# Changing a minibinder against interferon-induced protein 44-like

The binder covers a broad surface of interferon-induced protein 44-like from Characiphysae, taking in an exposed strand edge, a helix near the C-terminus and neighboring loops. The target sequence may represent one domain of the protein.

Target: MNDVMGLENKDGVQTADVISVLLGHVKEGYKFNPDTPLTEGDRNYVSNPSPDDKVHCLVTIVSANSLSLMDQSIINKMKTVKEQANDIDIPQFILLTKIDEVCPLVKKDLKKTYTSKKIHEKINQCSNLIGTPVKFIFPVKIYCYESDTNDPTDILIMLALRHIVSAANDYVASL

Starting binder, 65 residues: MPKFKIEPYMKGIFLLHIEDMEPIDPDKFILLKPEIDKDGNVTQKVLDENGNIIGEAKFKLEKEQ

Predicted structure:
């Protein structure tokens, strides 16, 4: 089975284009060129974006079972995006997913997520790899094709969402 | 129209936008059961305490073999 890691390596988007999106410079529907970033002369470039045109929070998904296998080029792109978004004060979070695939205790009982030593190790590994502080990394299980929500899954997601929206509120207020 | 949206930008990256720059009380969220289609597209709505839709997250599940 080809996993999510292979697909993550395919997007080829320039880090400058990611930053342009965050700042509101990119028109909806623009197809990014992996070799050439969007420049100010292009018809898809918004020269004077309003605060409402900006992105208000960046959320990155990282699978807990993929941390040891991440290609260095992907790690470097994530670090660059993280540092550049930090320079413009846009809040950033990581959702650390597939926690049930790295910890048998959590697989049996998602309520154990914040007491699991294995999950704590994965959060620290993610922080060391990407540079995002641990307080901005939230372990979650994303819904699967079984389509059921359950109270522990919803609680983990709601905790992350409350922090994400709170940070976005603060950013919006600063504009 | 929801007051905030979380949408995919590219694989593994999601962008949050607060509509009209109006801050949202994060302590009043109610998560609705997600709607998952046959292709794995997920829409999850967030309500306020009065039942109004205030948020919407869209993402795609990875298929397993």
């Amino acid at each position: 089975m080809n996993d999510v890691m292979g697909l993550e390596n395919k997007d080829g988007v320039q880090t400058a284009d990611v930053i342009s999106v965050l700042l509101g410079h990119v028109k909806e529907g623009y197809k990014f060129n992996p070799d050439t970033p969007l420049t100010e002369g292009d018809r898809n470039y918004v020269s004077n974006p309003s605060p409402d045109d900006k992105v208000h929070c960046l959320v990155t998904i990282v699978s807990a079972n993929s941390l040891s296998l991440m290609d260095q080029s992907i790690i470097n792109k994530m670090k660059t995006v993280k540092e550049q978004a930090n320079d413009i004060d846009i809040p950033q979070f990581i959702l650390l997913t597939k926690i049930d695939e790295v910890c048998p205790l959590v697989k049996k009982d998602l309520k154990k997520t914040y007491t699991s030593k294995k999950i704590h190790e994965k959060i620290n590994q993610c922080s060391n790899l990407i540079g995002t502080p641990v307080k901005f990394i939230f372990p979650v299980k994303i819904y699967c094709y079984e389509s059921d929500t359950n109270d522990p899954t919803d609680i983990l997601i709601m905790l992350a969402l409350r922090h994400i929206v709170s940070a976005a509120n603060d950013y919006v207020a600063s504009l | 129209m929801p007051k905030f949206k979380i949408e995919p930008y590219m694989k593994g990256i999601f962008l949050l936008h607060i509509e009209d720059m109006e801050p949202i009380d994060p302590d009043k969220f109610i998560l609705l059961k997600p709607e998952i289609d046959k292709d794995g597209n997920v829409t999850q709505k967030v309500l306020d305490e009065n039942g109004n839709i205030i948020g919407e997250a869209k993402f795609k599940l990875e298929k397993e073999q």

All structures and binding outcomes here are computed, not measured in a lab. Each round makes its changes to the best design so far, and every change is to a binder residue.

## Round 1: L15F and I24V

Do L15F and I24V reduce predicted affinity? Yes, it seems to fall sharply.

Binder L15, on the strand that pairs with the target, rests against target V55. The binder shifts, and F15 meets target V59 and I61 instead. Loop position 24 loses its backbone hydrogen bond to target N169. The larger ring may disturb the strand pairing, though either change could be responsible.

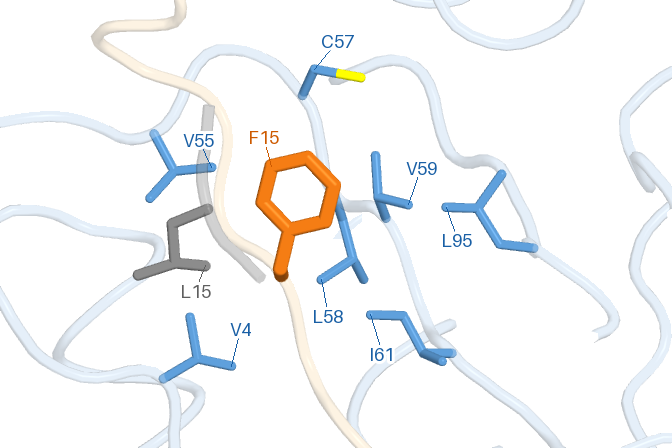
L15F near target V55, V59 and I61, with the old side chain gray, the new one orange and target residues blue. Each close-up shows one of several predicted models, with close polar atoms joined by dashes; the discussion ignores those that don't recur across predictions.

## Round 2: F14M and L15F

Is the F14M, L15F variant predicted to bind worse than the best design so far? Yes, much worse.

In the starting design, F14 pairs its backbone with target V59 and lies against target I61. The variant has no reliable placement, so its contacts are unknown. L15F, shared with round 1, is a suspect.

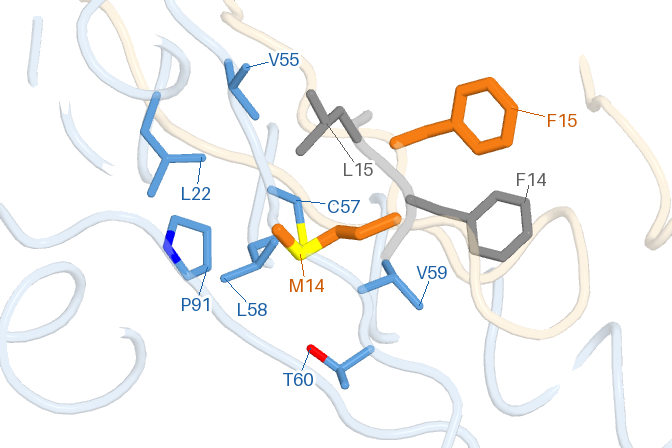
F14M and L15F overlaid on the earlier pose, near target V55, L58 and V59.

## Round 3: L16Q and H17I

Are L16Q and H17I predicted to be an improvement? No, they are a large step backward.

Binder L16 pairs with target H56 and C57, while H17 hydrogen-bonds to target D52. The variant cannot be placed with confidence. Glutamine puts a polar group at a greasy contact, and isoleucine cannot form side-chain hydrogen bonds, so both could hurt.

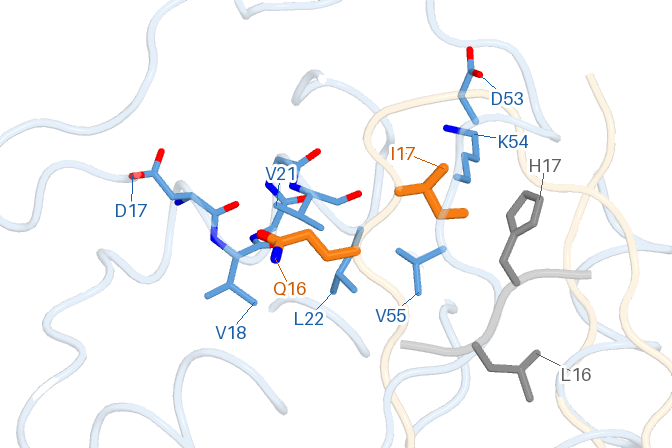
L16Q and H17I overlaid on the earlier pose, near target V21, K54 and V55.

## Round 4: F59L and L61E

Do F59L and L61E improve modelled recognition of the target? No, it worsens greatly.

Binder F59 touches target I142, and binder L61 lies along target Y143, C144 and Y145. No dependable pose emerges. A smaller side chain and a new charge may both weaken this largely hydrophobic contact.

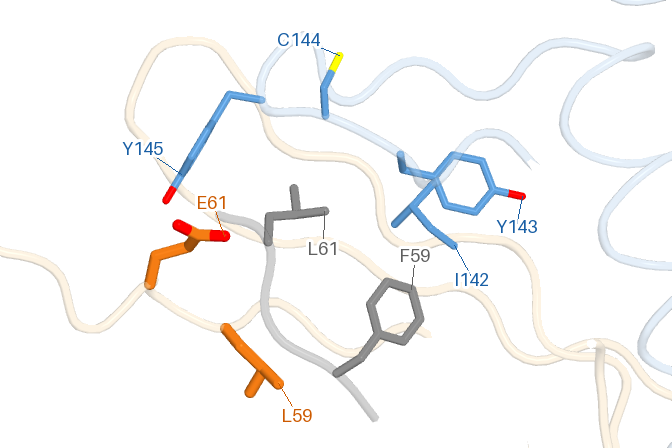
F59L and L61E overlaid on the earlier pose, beside target I142 to Y145.

## Round 5: K33D and Q44G

Where does the K33D, Q44G variant land in predicted binding? Far below the best design so far.

Binder K33 only grazes target T149, while Q44 hydrogen-bonds to target Y143. The new pose is uncertain. Glycine removes the polar side chain and may loosen its strand, but the charge reversal could also matter.

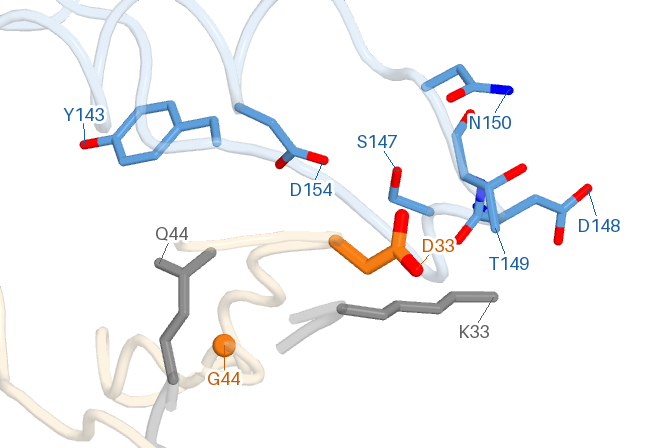
K33D and Q44G near target Y143, T149 and D154.

## Round 6: P26Y and L61R

Might P26Y and L61R be expected to weaken binding? Yes, considerably.

Binder P26 sits against target R162 on the helix, and the variant has no convincing pose. Tyrosine may be too bulky there. As in round 4, binder position 61 also brings a charge to the target's tyrosine-bearing loop.

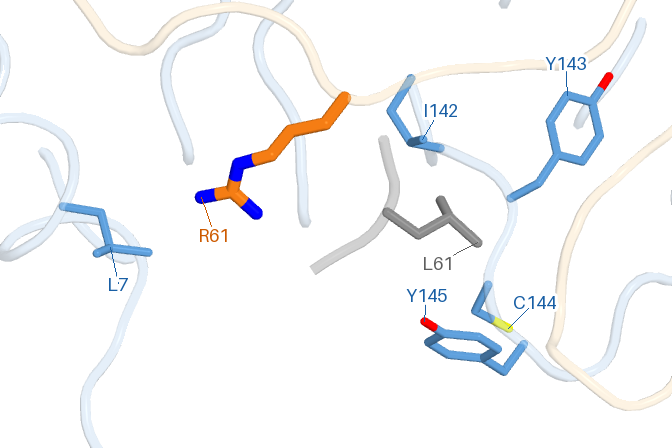
L61R overlaid on the earlier pose, beside target Y143, C144 and Y145.

## Round 7: I13K and I18L

Do I13K and I18L lower predicted affinity? Yes, by a wide margin.

Binder I13 only brushes the target strand, whereas K13 contacts target L58 and hydrogen-bonds to target T60. L18 keeps I18's contacts with target H56, A168 and V172, but loses target N169. These small differences do not explain the drop, although partly burying lysine's charge could be costly.

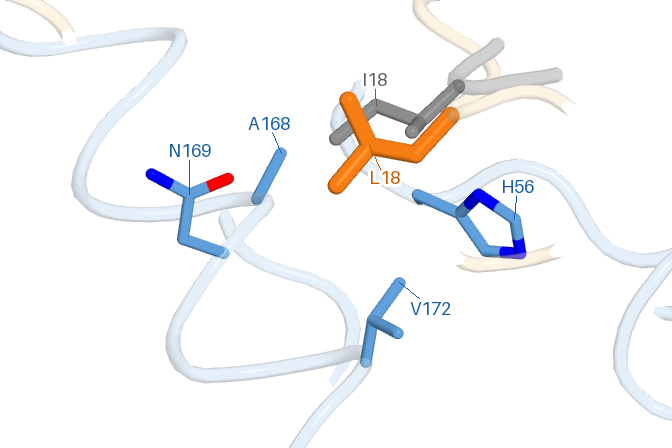
I18L among target H56, A168, N169 and V172.

## Round 8: Y9W and F14M

Is the Y9W, F14M variant a worse binder in the prediction? Yes, far worse.

Binder Y9 nestles against target V18, V21 and F32. The variant finds no trustworthy pose. Tryptophan may overfill that hydrophobic patch, but this round cannot separate it from F14M.

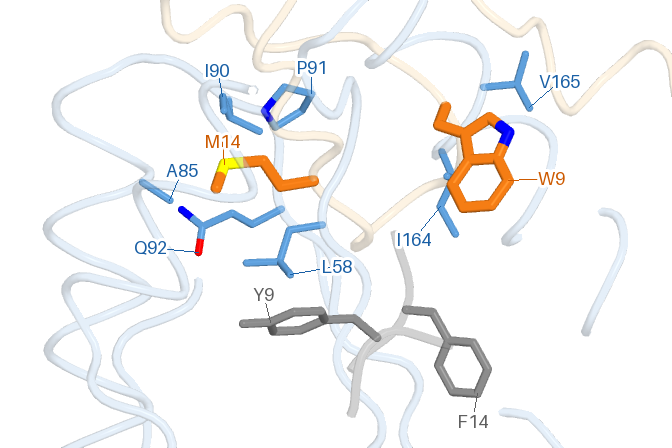
Y9W and F14M overlaid on the earlier pose, with target L58, P91 and I164.

## Round 9: F14M and P26V

Are F14M and P26V predicted to improve on the best design so far? Yes, clearly.

Binder M14 keeps the backbone pairing and now rests on target V59 as well as I61. V26 retains the contact with target R162, adds a backbone hydrogen bond to it, and reaches target V165 and S166. Unlike proline, valine has a backbone NH to donate, which plausibly suits this spot.

Neither change earns sole credit, and both carry forward. Methionine is evidently tolerated, which points toward its partners in rounds 2 and 8.

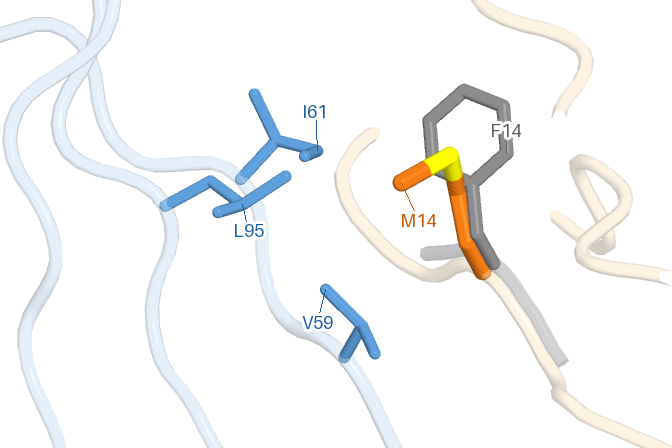
F14M beside target V59, I61 and L95.

## Round 10: I13R and L15F

Do I13R and L15F give better modelled recognition? No, it becomes much poorer.

Binder I13 now rests on target L58, but R13 only skims target I61, and F15 trades target V55 for L58. The binder moves, pulling Y9 off target V21 and F32. Every design with L15F has fared badly, suggesting a poor fit, though arginine may contribute.

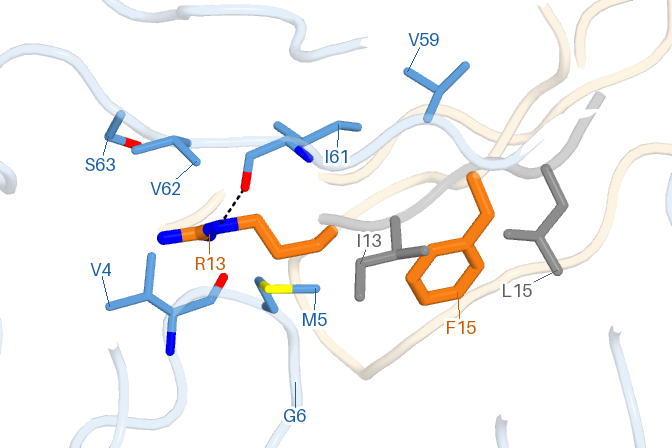
I13R and L15F near target V59 and I61, with the old binder overlaid on the new pose.

## Round 11: I13R and I18L

Where do I13R and I18L leave predicted binding? Far below the best design so far.

The contacts of binder I13 with target L58 and of I18 with the helix give way to an unresolved pose. Rounds 7, 10 and 11 all put a positive charge at position 13, which may clash with its hydrophobic surroundings.

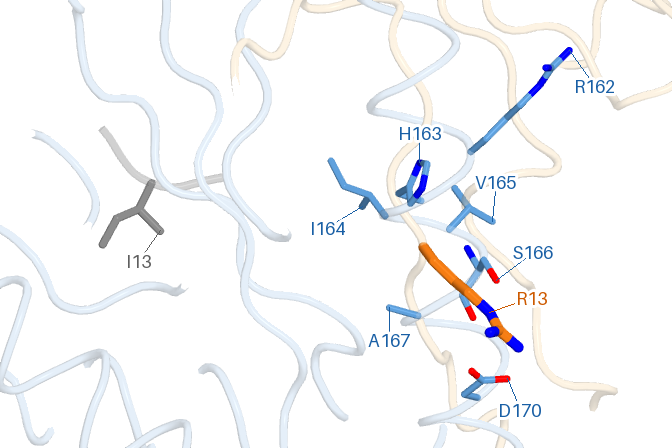
I13R overlaid on the earlier pose, near target R162, V165 and S166.

## Round 12: Y9K and E64K

Should Y9K and E64K be expected to bind more poorly? Yes, much more poorly.

No reliable pose results. Binder E64 has no lasting target contact, so the likelier cause is replacing Y9's ring with a charge beside target V21 and F32.

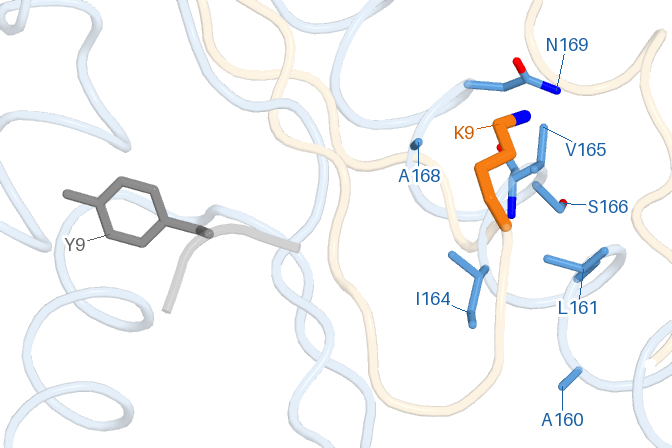
Y9K overlaid on the earlier pose, near target L161, I164 and V165.

## Round 13: I18T and Q44W

Do I18T and Q44W cost predicted affinity? Yes, a great deal.

Binder I18 lies against target A168, N169 and V172, while Q44 now barely reaches target Y143 and I157. The variant's placement is uncertain. Threonine may be too polar for the helix face, or tryptophan too large for its site.

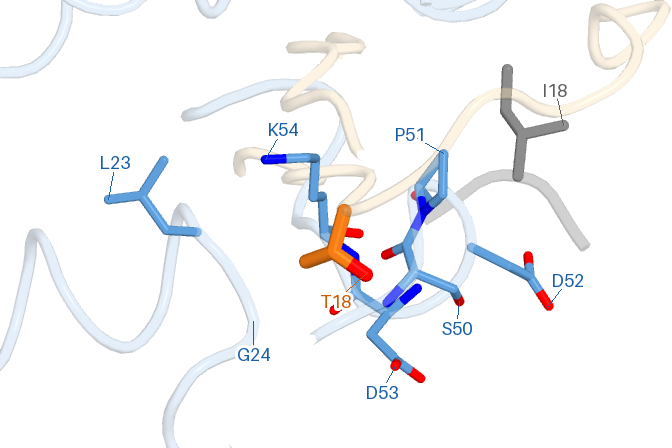
I18T overlaid on the earlier pose, near target P51, D52 and K54.

## Round 14: K11P and L61A

Is the K11P, L61A variant predicted to bind worse? No, it is clearly better.

Binder K11 has no steady contact, whereas P11 touches target G6 and may stiffen the turn before the pairing strand. Binder A61 only brushes target Y143 and C144, so leucine's fuller contact appears dispensable.

Elsewhere, binder I13 gains target V18 and Q44 hydrogen-bonds to target D154, while binder E62 loses a salt bridge to target K98. Both changes carry forward, with their separate shares unknown.

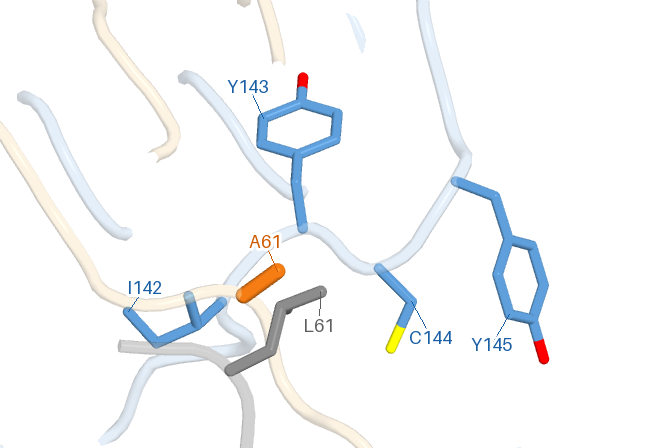
L61A beside target I142, Y143, C144 and Y145.

## Round 15: I18L and E19P

Are I18L and E19P a predicted improvement? No, the designs are roughly equal.

Binder L18 again loses target N169. P19 removes a negative charge near target D52, but binder H17 and D20 each lose a hydrogen bond to that residue, perhaps offsetting any benefit. Neither change is kept. Leucine's tolerance here casts further suspicion on position 13 in rounds 7 and 11.

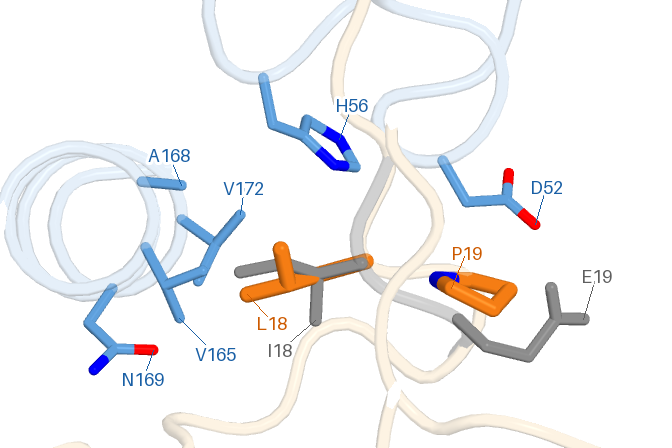
I18L and E19P near target D52, H56, A168 and V172.

## Round 16: E19S and K33R

Do E19S and K33R improve modelled recognition? No, it is essentially unaffected.

Binder S19 removes the like charge and only grazes target D52, while R33 touches target T149 as lysine does. That repulsion seems to matter little, and neither change is kept.

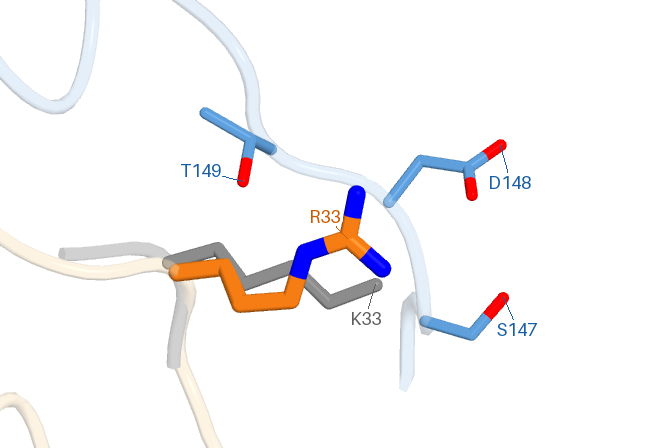
K33R beside target S147, D148 and T149.

## The resulting design

The best design overall comes from round 14 and carries K11P, F14M, P26V and L61A. It has a confidently modelled interface and is predicted to bind far better than the start.

Final binder: MPKFKIEPYMPGIMLLHIEDMEPIDVDKFILLKPEIDKDGNVTQKVLDENGNIIGEAKFKAEKEQ

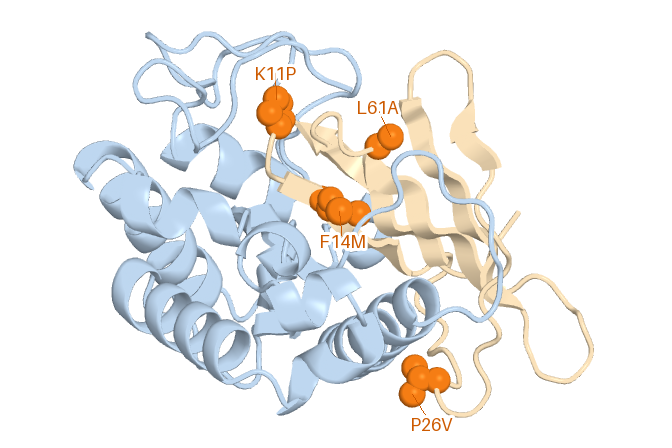
The final complex, with the target pale blue, the binder pale orange and the changed side chains as orange spheres.

## What this target wants

The predictions favor a binder strand whose backbone, at positions 12 to 18, pairs with the target edge from H56 to I61. It does best with hydrophobic I13, M14, L15 and L16, a hydrogen-bonding H17 facing target D52, and isoleucine or leucine at 18.

Around that strand, they favor binder Y9 against target V21 and F32, and P11 in the turn. Binder V26 and F29 cover the target helix near R162 and V165. Near target I142 and Y143, they favor aromatic F59, polar Q44 and a small, uncharged residue at binder position 61. Binder position 19 looks permissive, and 33 accepts lysine or arginine.

The predictions disfavor charges at binder positions 9, 13 and 61, added bulk at 9, 15 and 26, polar replacements at 16 and 18, and glycine or tryptophan at 44. All changes were tested in pairs, so these preferences remain inferences, best supported where a pattern recurs, as at positions 13 and 15.